Side-chain swaps in a minibinder against a GGDEF domain protein

A binder at this site has to cover oily side chains on strands and helices while accommodating the charged groups and exposed backbone among them. The target was a GGDEF domain-containing protein from Lachnospiraceae, and the binder an 83-residue helical miniprotein. All structures and outcomes here are model predictions, untested by experiment.

Target sequence: MFCLLDCDKFKKINDTYGHAVGDTVLIKLAAVLQRACRENDIVMRLGGDEFAMYLPGMPDKAQAESFFKRLFTQIDKISIPEMQGEKINVSLGASLCSDKDGATFDTLYHEADAAMYESKKIVGNHAIIYSDLPQAR

Starting binder: GVFEEFKEAYNEFLEIGLEEAPGEGFSFETLEEFTNDMKRRYKRLLELAEEMEEEEREEYKGRLRFLGFYVRVQEKRLLERLQ

Co-folded model of the target and the binder:
């Protein structure tokens, strides 16, 4: 599985609390994502507040959804004193296409990016798997 | 051995990519330095992989393809700064 994830309203966090608090948000988010990774999993920061995850052992949609639920539970536990109880929310897009299906990472990226764009329309932590999006017209 | 050296370089690549990747607010020079460092590190991983046993190389094949993709994303971001 390939995932793209970003922090909702990250510019607003920086504008409201300053860049030092924004940096702390990214550090804590990176730590949560890293702890969620198994031995063969990868999490990398693409730039800004955007992260990519590669989960080669993800077998199906049900396991992916269980992973997202566990991930969001850990993100909800992030506490930053300067934010005075304001929650950090993320938008996640995923593609379940594997290398076995001949998909390139460029294809997986585009699918995950489309799904992440749609997930941003929903308030709170949310994940969308690309295959759940409506077909093209 | 070669495989242990590969794993050390691999884990270092992951750590840097997660913890040290510059954001959009950084200068072109900072992005260029980071991108060139990650390209150099990826090239070393490929060189070490060529010296590994086939079974060890096959184990990391998908993950190395992901790291190659990551480097291409960083290169694209750098080129977009020139436009």
């Amino acid at each position: 599985m390939f995932c793209l994830l970003d922090c909702d309203k990250f510019k607003k966090i920086n504008d409201t609390y300053g860049h030092a608090v924004g940096d702390t948000v990214l550090i804590k988010l990176a730590a949560v994502l890293q702890r969620a990774c198994r031995e063969n999993d990868i999490v990398m920061r693409l730039g800004g507040d955007e992260f990519a995850m590669y989960l080669p052992g993800m077998p199906d949609k049900a396991q992916a959804e269980s992973f997202f639920k566990r991930l969001f539970t850990q993100i909800d536990k992030i506490s930053i004193p300067e934010m005075q109880g304001e929650k950090i929310n993320v938008s996640l897009g995923a593609s379940l296409c594997s290398d076995k299906d001949g998909a390139t990472f460029d294809t997986l990226y585009h699918e995950a990016d489309a799904a992440m764009y749609e997930s941003k329309k929903i308030v709170g932590n949310h994940a969308i798997i690309y295959s759940d999006l409506p077909q093209a017209r | 051995g070669v495989f242990e050296e590969f794993k050390e370089a691999y884990n270092e690549f992951l750590e840097i990519g997660l913890e040290e990747a510059p954001g959009e607010g950084f200068s072109f020079e900072t992005l260029e330095e980071f991108t060139n460092d990650m390209k150099r590190r990826y090239k070393r991983l490929l060189e070490l992989a060529e010296e590994m046993e086939e079974e060890e190389r096959e184990e990391y094949k998908g993950r190395l393809r992901f790291l190659g993709f990551y480097v291409r994303v960083q290169e694209k971001r750098l080129l977009e700064r020139l436009q």

Each trial swapped binder residues in the working design, the best one so far, and was judged against it.

Trial 1 made R65->K, F66->W, F69->A and R72->S in helix 3. R65 had touched target F105; F66, target F2, I42, M44, A52, Y54 and F105; and F69, target F2, F105, D106 and Y109. R72 had formed a salt bridge with target D106. With these swaps, predicted binding went down sharply. K65 and S72 lost steady contact, W66 lost target F105, and A69 touched only that residue. Removing the ring at 69 probably contributed, though no swap was isolated.

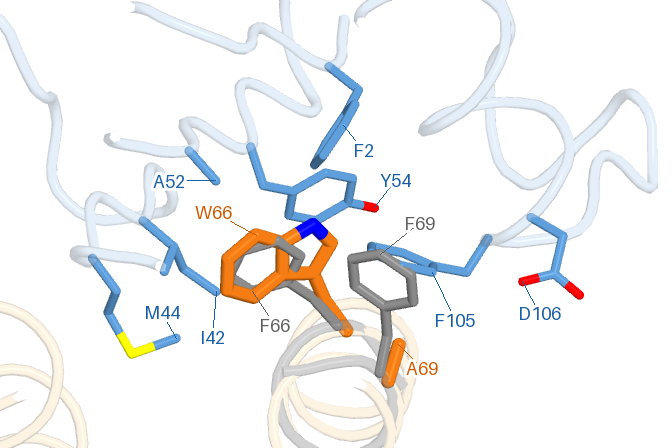
F66->W and F69->A near target F2, M44 and F105, with old side chains gray, new ones orange and target residues blue. Only one of the repeated predictions is pictured each time, with dashes for its possible hydrogen bonds; only those that persist from model to model count as bonds in the text.

Trial 2 made F13->Y in helix 1, where F13 rested on target M44. Once it was made, the modelled interaction was essentially preserved. Tyrosine kept that contact, suggesting room for a hydroxyl but no use for one.

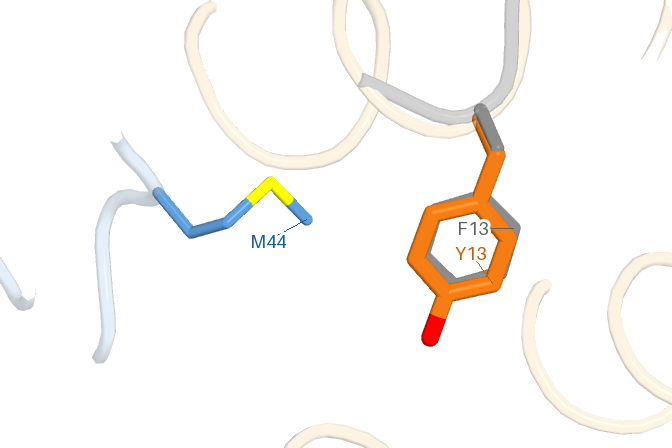
F13->Y beside target M44.

Trial 3 combined L18->A, A21->L, R65->K and F69->W. L18 had lain against target A30, Q34, V43 and F51, A21 against target R45, and R65 and F69 around target F105. The swaps made predicted binding little different. A18 lost target A30 and F51, while W69 added target L46 and A52. Binder Y70 lost a hydrogen bond and R72 its salt bridge. Gains and losses may have cancelled.

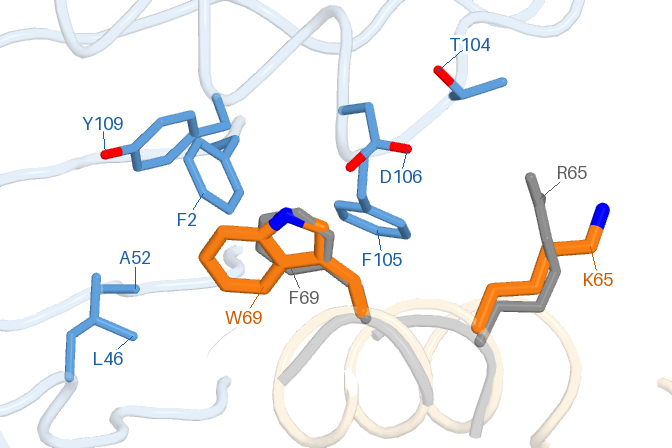
F69->W and R65->K near target L46, F105 and Y109.

Trial 4 examined F13->W, again at the contact with target M44. Predicted binding was greatly diminished. Tryptophan still touched that methionine, so the contacts do not explain the drop; its larger ring may have fitted poorly.

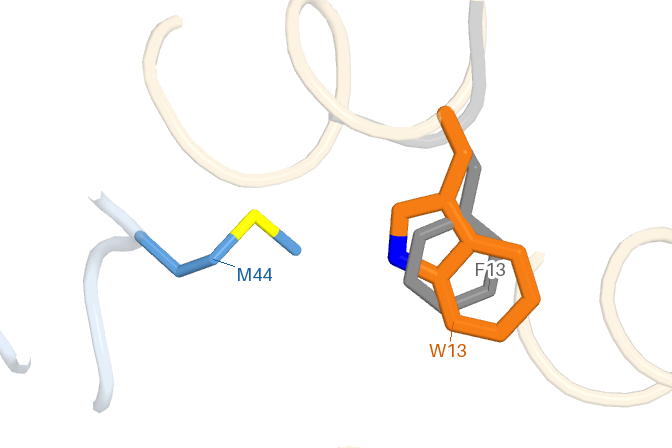
F13->W beside target M44.

Trial 5 made A21->P, R63->T, F66->L and R77->S. A21 had touched target R45, and F66 the oily patch around target I42. R63 had hydrogen-bonded to target N40, and R77 to the backbone of target L46. Computed binding went down steeply. The binder could not be placed reliably, perhaps because a central ring and flanking hydrogen bonds were removed together.

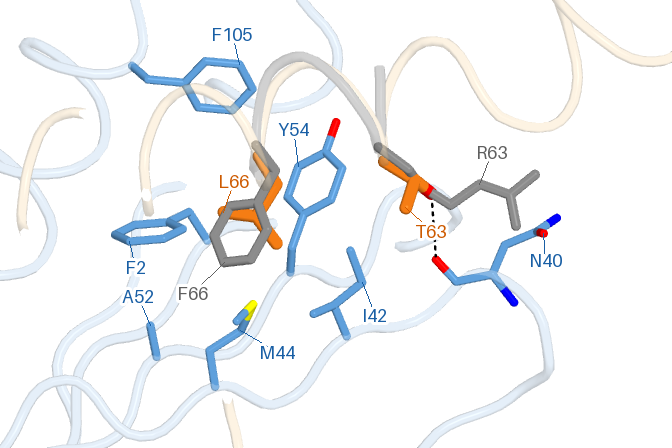
F66->L and R63->T near target N40, I42 and Y54.

Trial 6 combined F13->E, L14->N, L18->M and G62->F. F13 had covered target M44, L14 target I42, and L18 the patch around target V43; G62 had grazed target Y54, D99 and F105. Once these were made, the predicted interaction was badly undermined. No dependable arrangement emerged. Polar groups facing oily surfaces are one plausible cause.

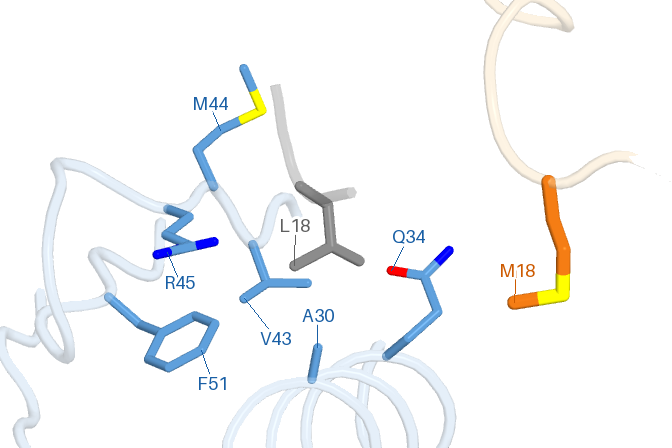
L18->M, with the variant overlaid on the earlier design's pose, near target A30, Q34, V43 and F51.

Trial 7 made F69->E, replacing the ring that met target F2, F105, D106 and Y109. This made predicted binding much weaker. Glutamate kept only target F105, while binder R65 left that residue and binder F66 left target M44. A carboxylate probably suits neither the aromatic surroundings nor the target's acidic D106.

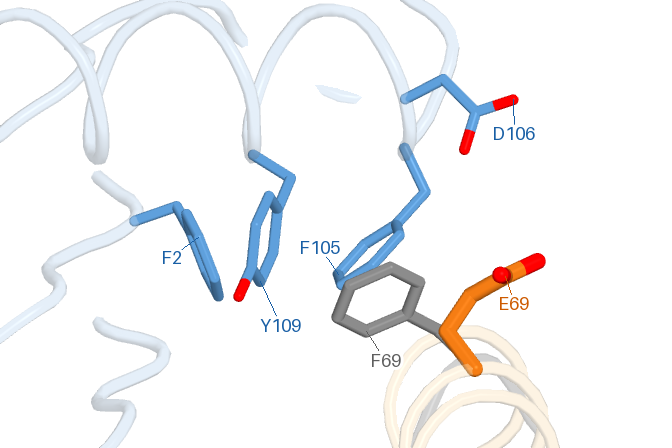
F69->E among target F2, F105, D106 and Y109.

Trial 8 examined P22->S, G62->M, R63->T and R77->A. P22 had brushed target G47 and G48, and G62 also made only glancing contacts. R63 had engaged target N40, I42 and Y54, and R77 target L46. Modelled binding was greatly diminished. M62 gained packing against target Y54, F105 and L108, but both arginines' hydrogen bonds vanished, as did the backbone bond from binder G17 to target R45. Binder L18 also lost packing. The gains apparently could not cover these losses.

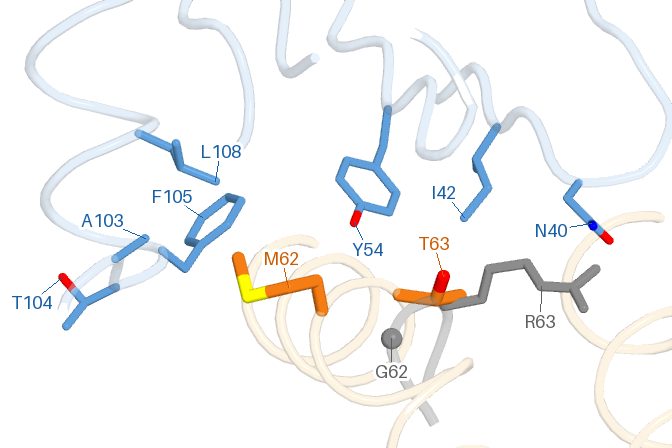
G62->M and R63->T near target N40, Y54, F105 and L108.

Trial 9 made F69->W alone, where phenylalanine had met target F2, F105, D106 and Y109. Predicted binding went up, and this became the working design. Tryptophan kept those partners, reached target L46 and A52, and hydrogen-bonded to target D106, which lost its salt bridge to binder R72. The broader ring probably filled the site better.

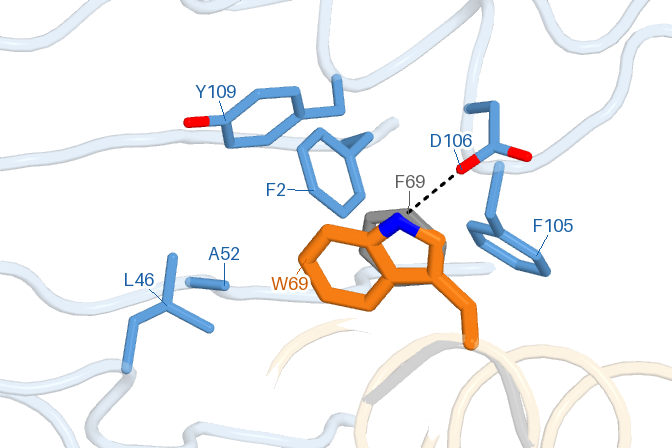
F69->W among target F2, L46, A52, F105, D106 and Y109.

Trial 10 made R65->E, reversing a charge that lay against target F105. The computed interaction was largely preserved, and the swap was not kept. Glutamate touched the same ring, suggesting that charge mattered little here. Binder F66 gained target A52, while binder W69 lost its hydrogen bond.

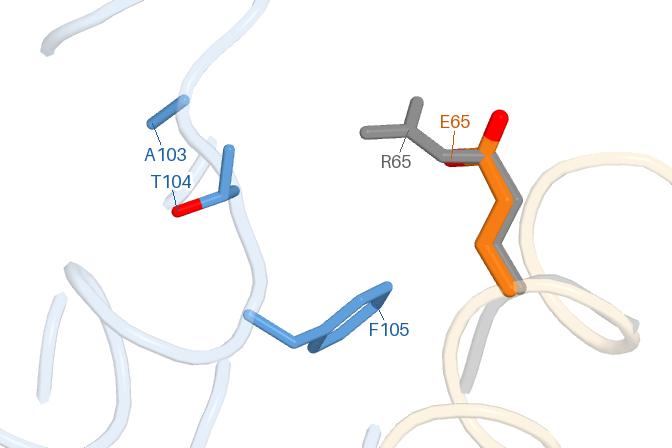
R65->E near target A103, T104 and F105.

Trial 11 made L18->F, where leucine had met target A30, Q34, V43 and F51. This made predicted binding weaker. F18 lost target F51, and binder G17 and W69 lost their hydrogen bonds, although binder R65 and R72 gained polar contacts. The rigid ring may have displaced helix 1.

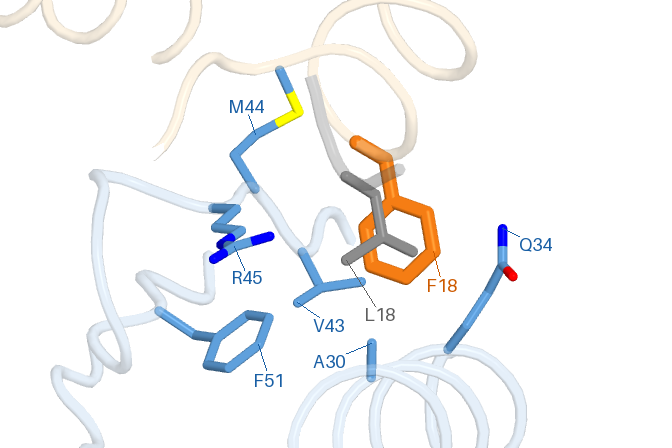
L18->F near target A30, Q34, V43 and F51.

Trial 12 examined Y10->G, at a tyrosine that only skimmed target I42. Predicted binding was diminished. Glycine made no lasting contact, but so small a loss explains little. Its flexibility may have destabilized helix 1.

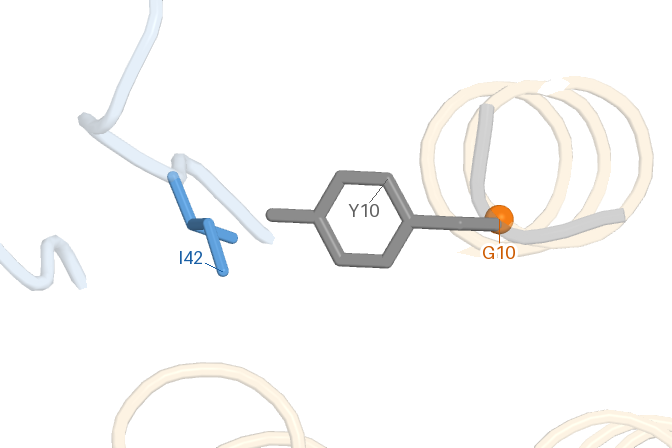
Y10->G beside target I42.

Trial 13 combined G17->K, F66->M, Y70->H and R77->Y. G17 and Y70 had hydrogen-bonded to the target backbone at R45, and R77 to it at L46; F66 and Y70 had both covered target M44. Expected binding went far down, with no trustworthy placement. Crowding at 17 and lost aromatic packing are both possible causes.

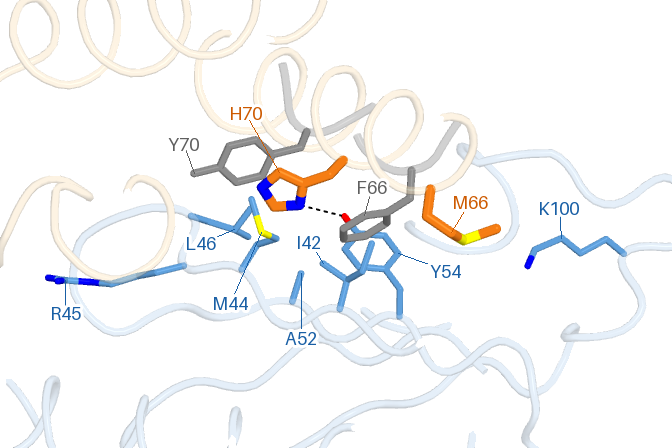
F66->M and Y70->H near target I42, M44, R45 and L46.

Trial 14 made L18->I, at the leucine facing target A30, Q34, V43 and F51. Once it was made, the predicted interaction was about as strong as in the working design, which kept leucine. Isoleucine retained those partners and added target M44, suggesting that a similar aliphatic chain serves equally well.

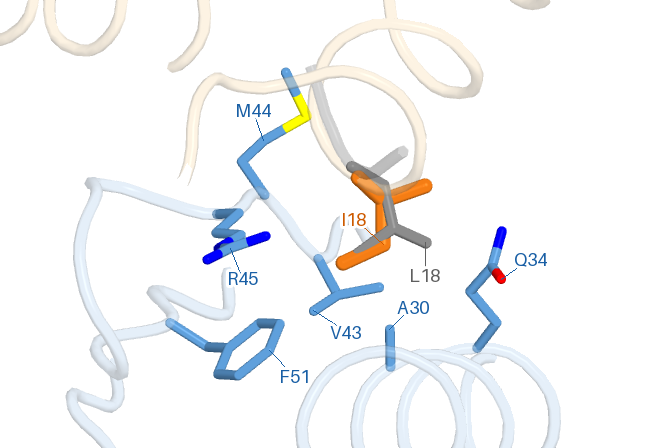
L18->I near target A30, V43, M44 and F51.

Trial 15 combined L18->R, R72->Q, V73->L and R77->G. L18 had occupied the same patch, R72 had grazed target D106, V73 had grazed target L46, and R77 had bonded to that leucine's backbone. The swaps made modelled binding much weaker. R18 hydrogen-bonded to target Q34 but lost target A30 and F51. L73 leaned on target L46, whose backbone lost its bonds from binder positions 74 and 77. Either loss could have mattered.

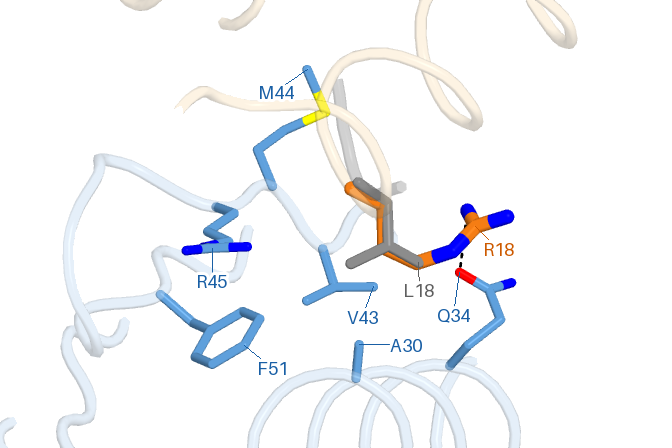
L18->R near target A30, Q34, V43 and F51.

Trial 16 examined E19->H, E24->D, R65->E and Q74->R. E19 had lacked a steady partner, E24 had brushed target G48, R65 had touched target F105, and Q74 had bonded to the backbone of target L46. Predicted binding was enhanced, and all four swaps entered the working design. H19 touched target A30 and hydrogen-bonded to target Q34, while E65 stayed on target F105. D24 bonded to the target backbone at G48, and R74 to it at R45 and L46. Binder E15 and A21 gained hydrogen bonds, while W69 and R77 lost their earlier ones. A wider polar network probably helped, though no single swap can be credited; R65->E alone had been neutral.

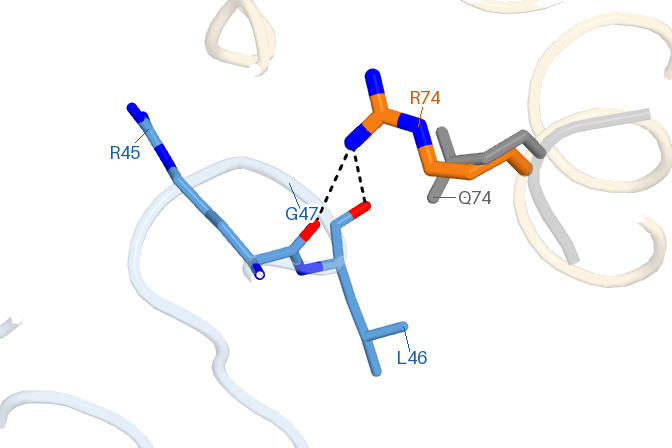
Q74->R near target R45, L46 and G47.

Trial 17 made L67->M, where leucine rested on target I42. Predicted binding roughly stayed put, and leucine was retained. Methionine only grazed that residue, suggesting a minor contact.

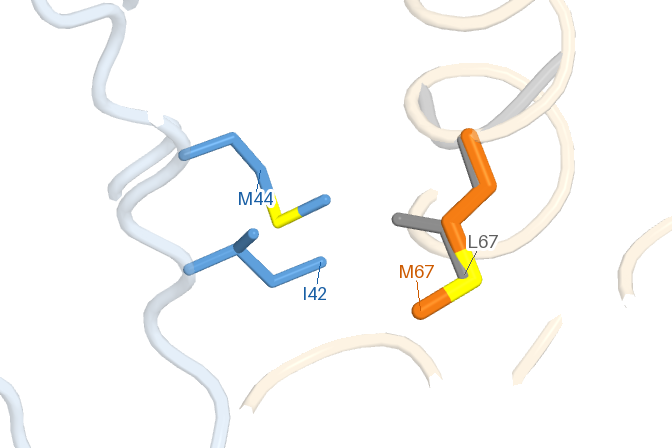
L67->M near target I42 and M44.

Trial 18 combined F13->S, L18->Y, R63->E and F66->A. F13 had touched target M44, L18 the patch around target V43, R63 target N40, and both R63 and F66 target I42 and Y54. Once these were made, the computed interaction was severely undermined. No reliable complex emerged, plausibly because both contacting helices lost aromatic packing.

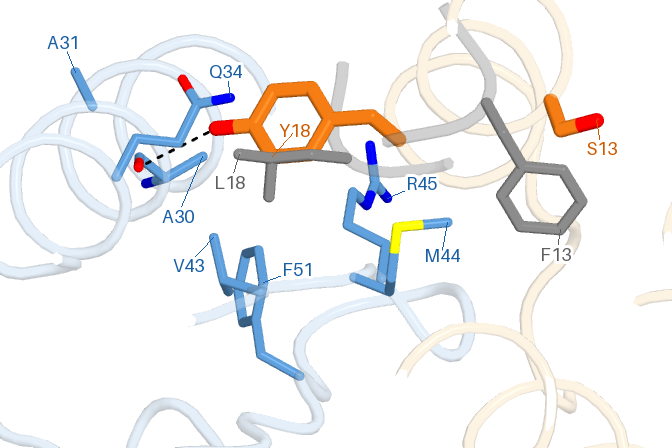
L18->Y and F13->S near target Q34, V43, M44 and F51.

The best design overall came from trial 16 and carried E19->H, E24->D, R65->E, F69->W and Q74->R.

Final binder: GVFEEFKEAYNEFLEIGLHEAPGDGFSFETLEEFTNDMKRRYKRLLELAEEMEEEEREEYKGRLEFLGWYVRVREKRLLERLQ

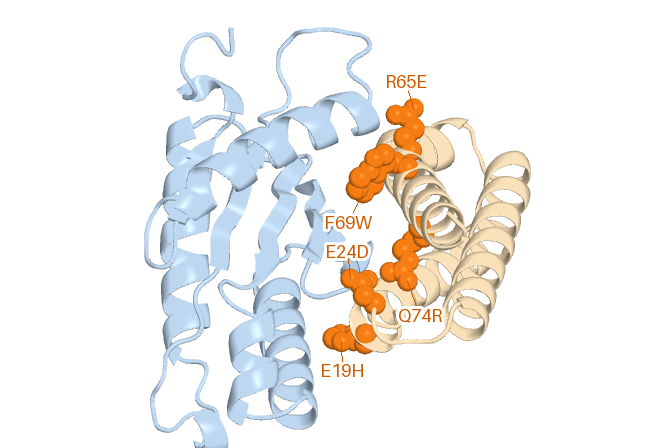
The final complex, with the target pale blue, the binder pale orange and side chains that differ from the start as orange spheres.

The predictions favor an aromatic center on binder helix 3: F66 over target I42, M44 and Y54, Y70 along target M44 to L46, and tryptophan at 69 among target F2, L46, F105 and Y109. On helix 1, they favor phenylalanine or tyrosine at 13 and leucine or isoleucine at 18. Around this center they favor hydrogen bonds, from binder G17, D24 and R74 to the target backbone and from binder H19 and R63 to target Q34 and N40, although these positions were only changed in groups. Binder position 65 tolerates either charge, and 67 leucine or methionine. The predictions argue against glutamate at 69, tryptophan at 13, phenylalanine at 18, glycine at 10, and combined swaps that replace F66 or strip away the surrounding hydrogen bonds.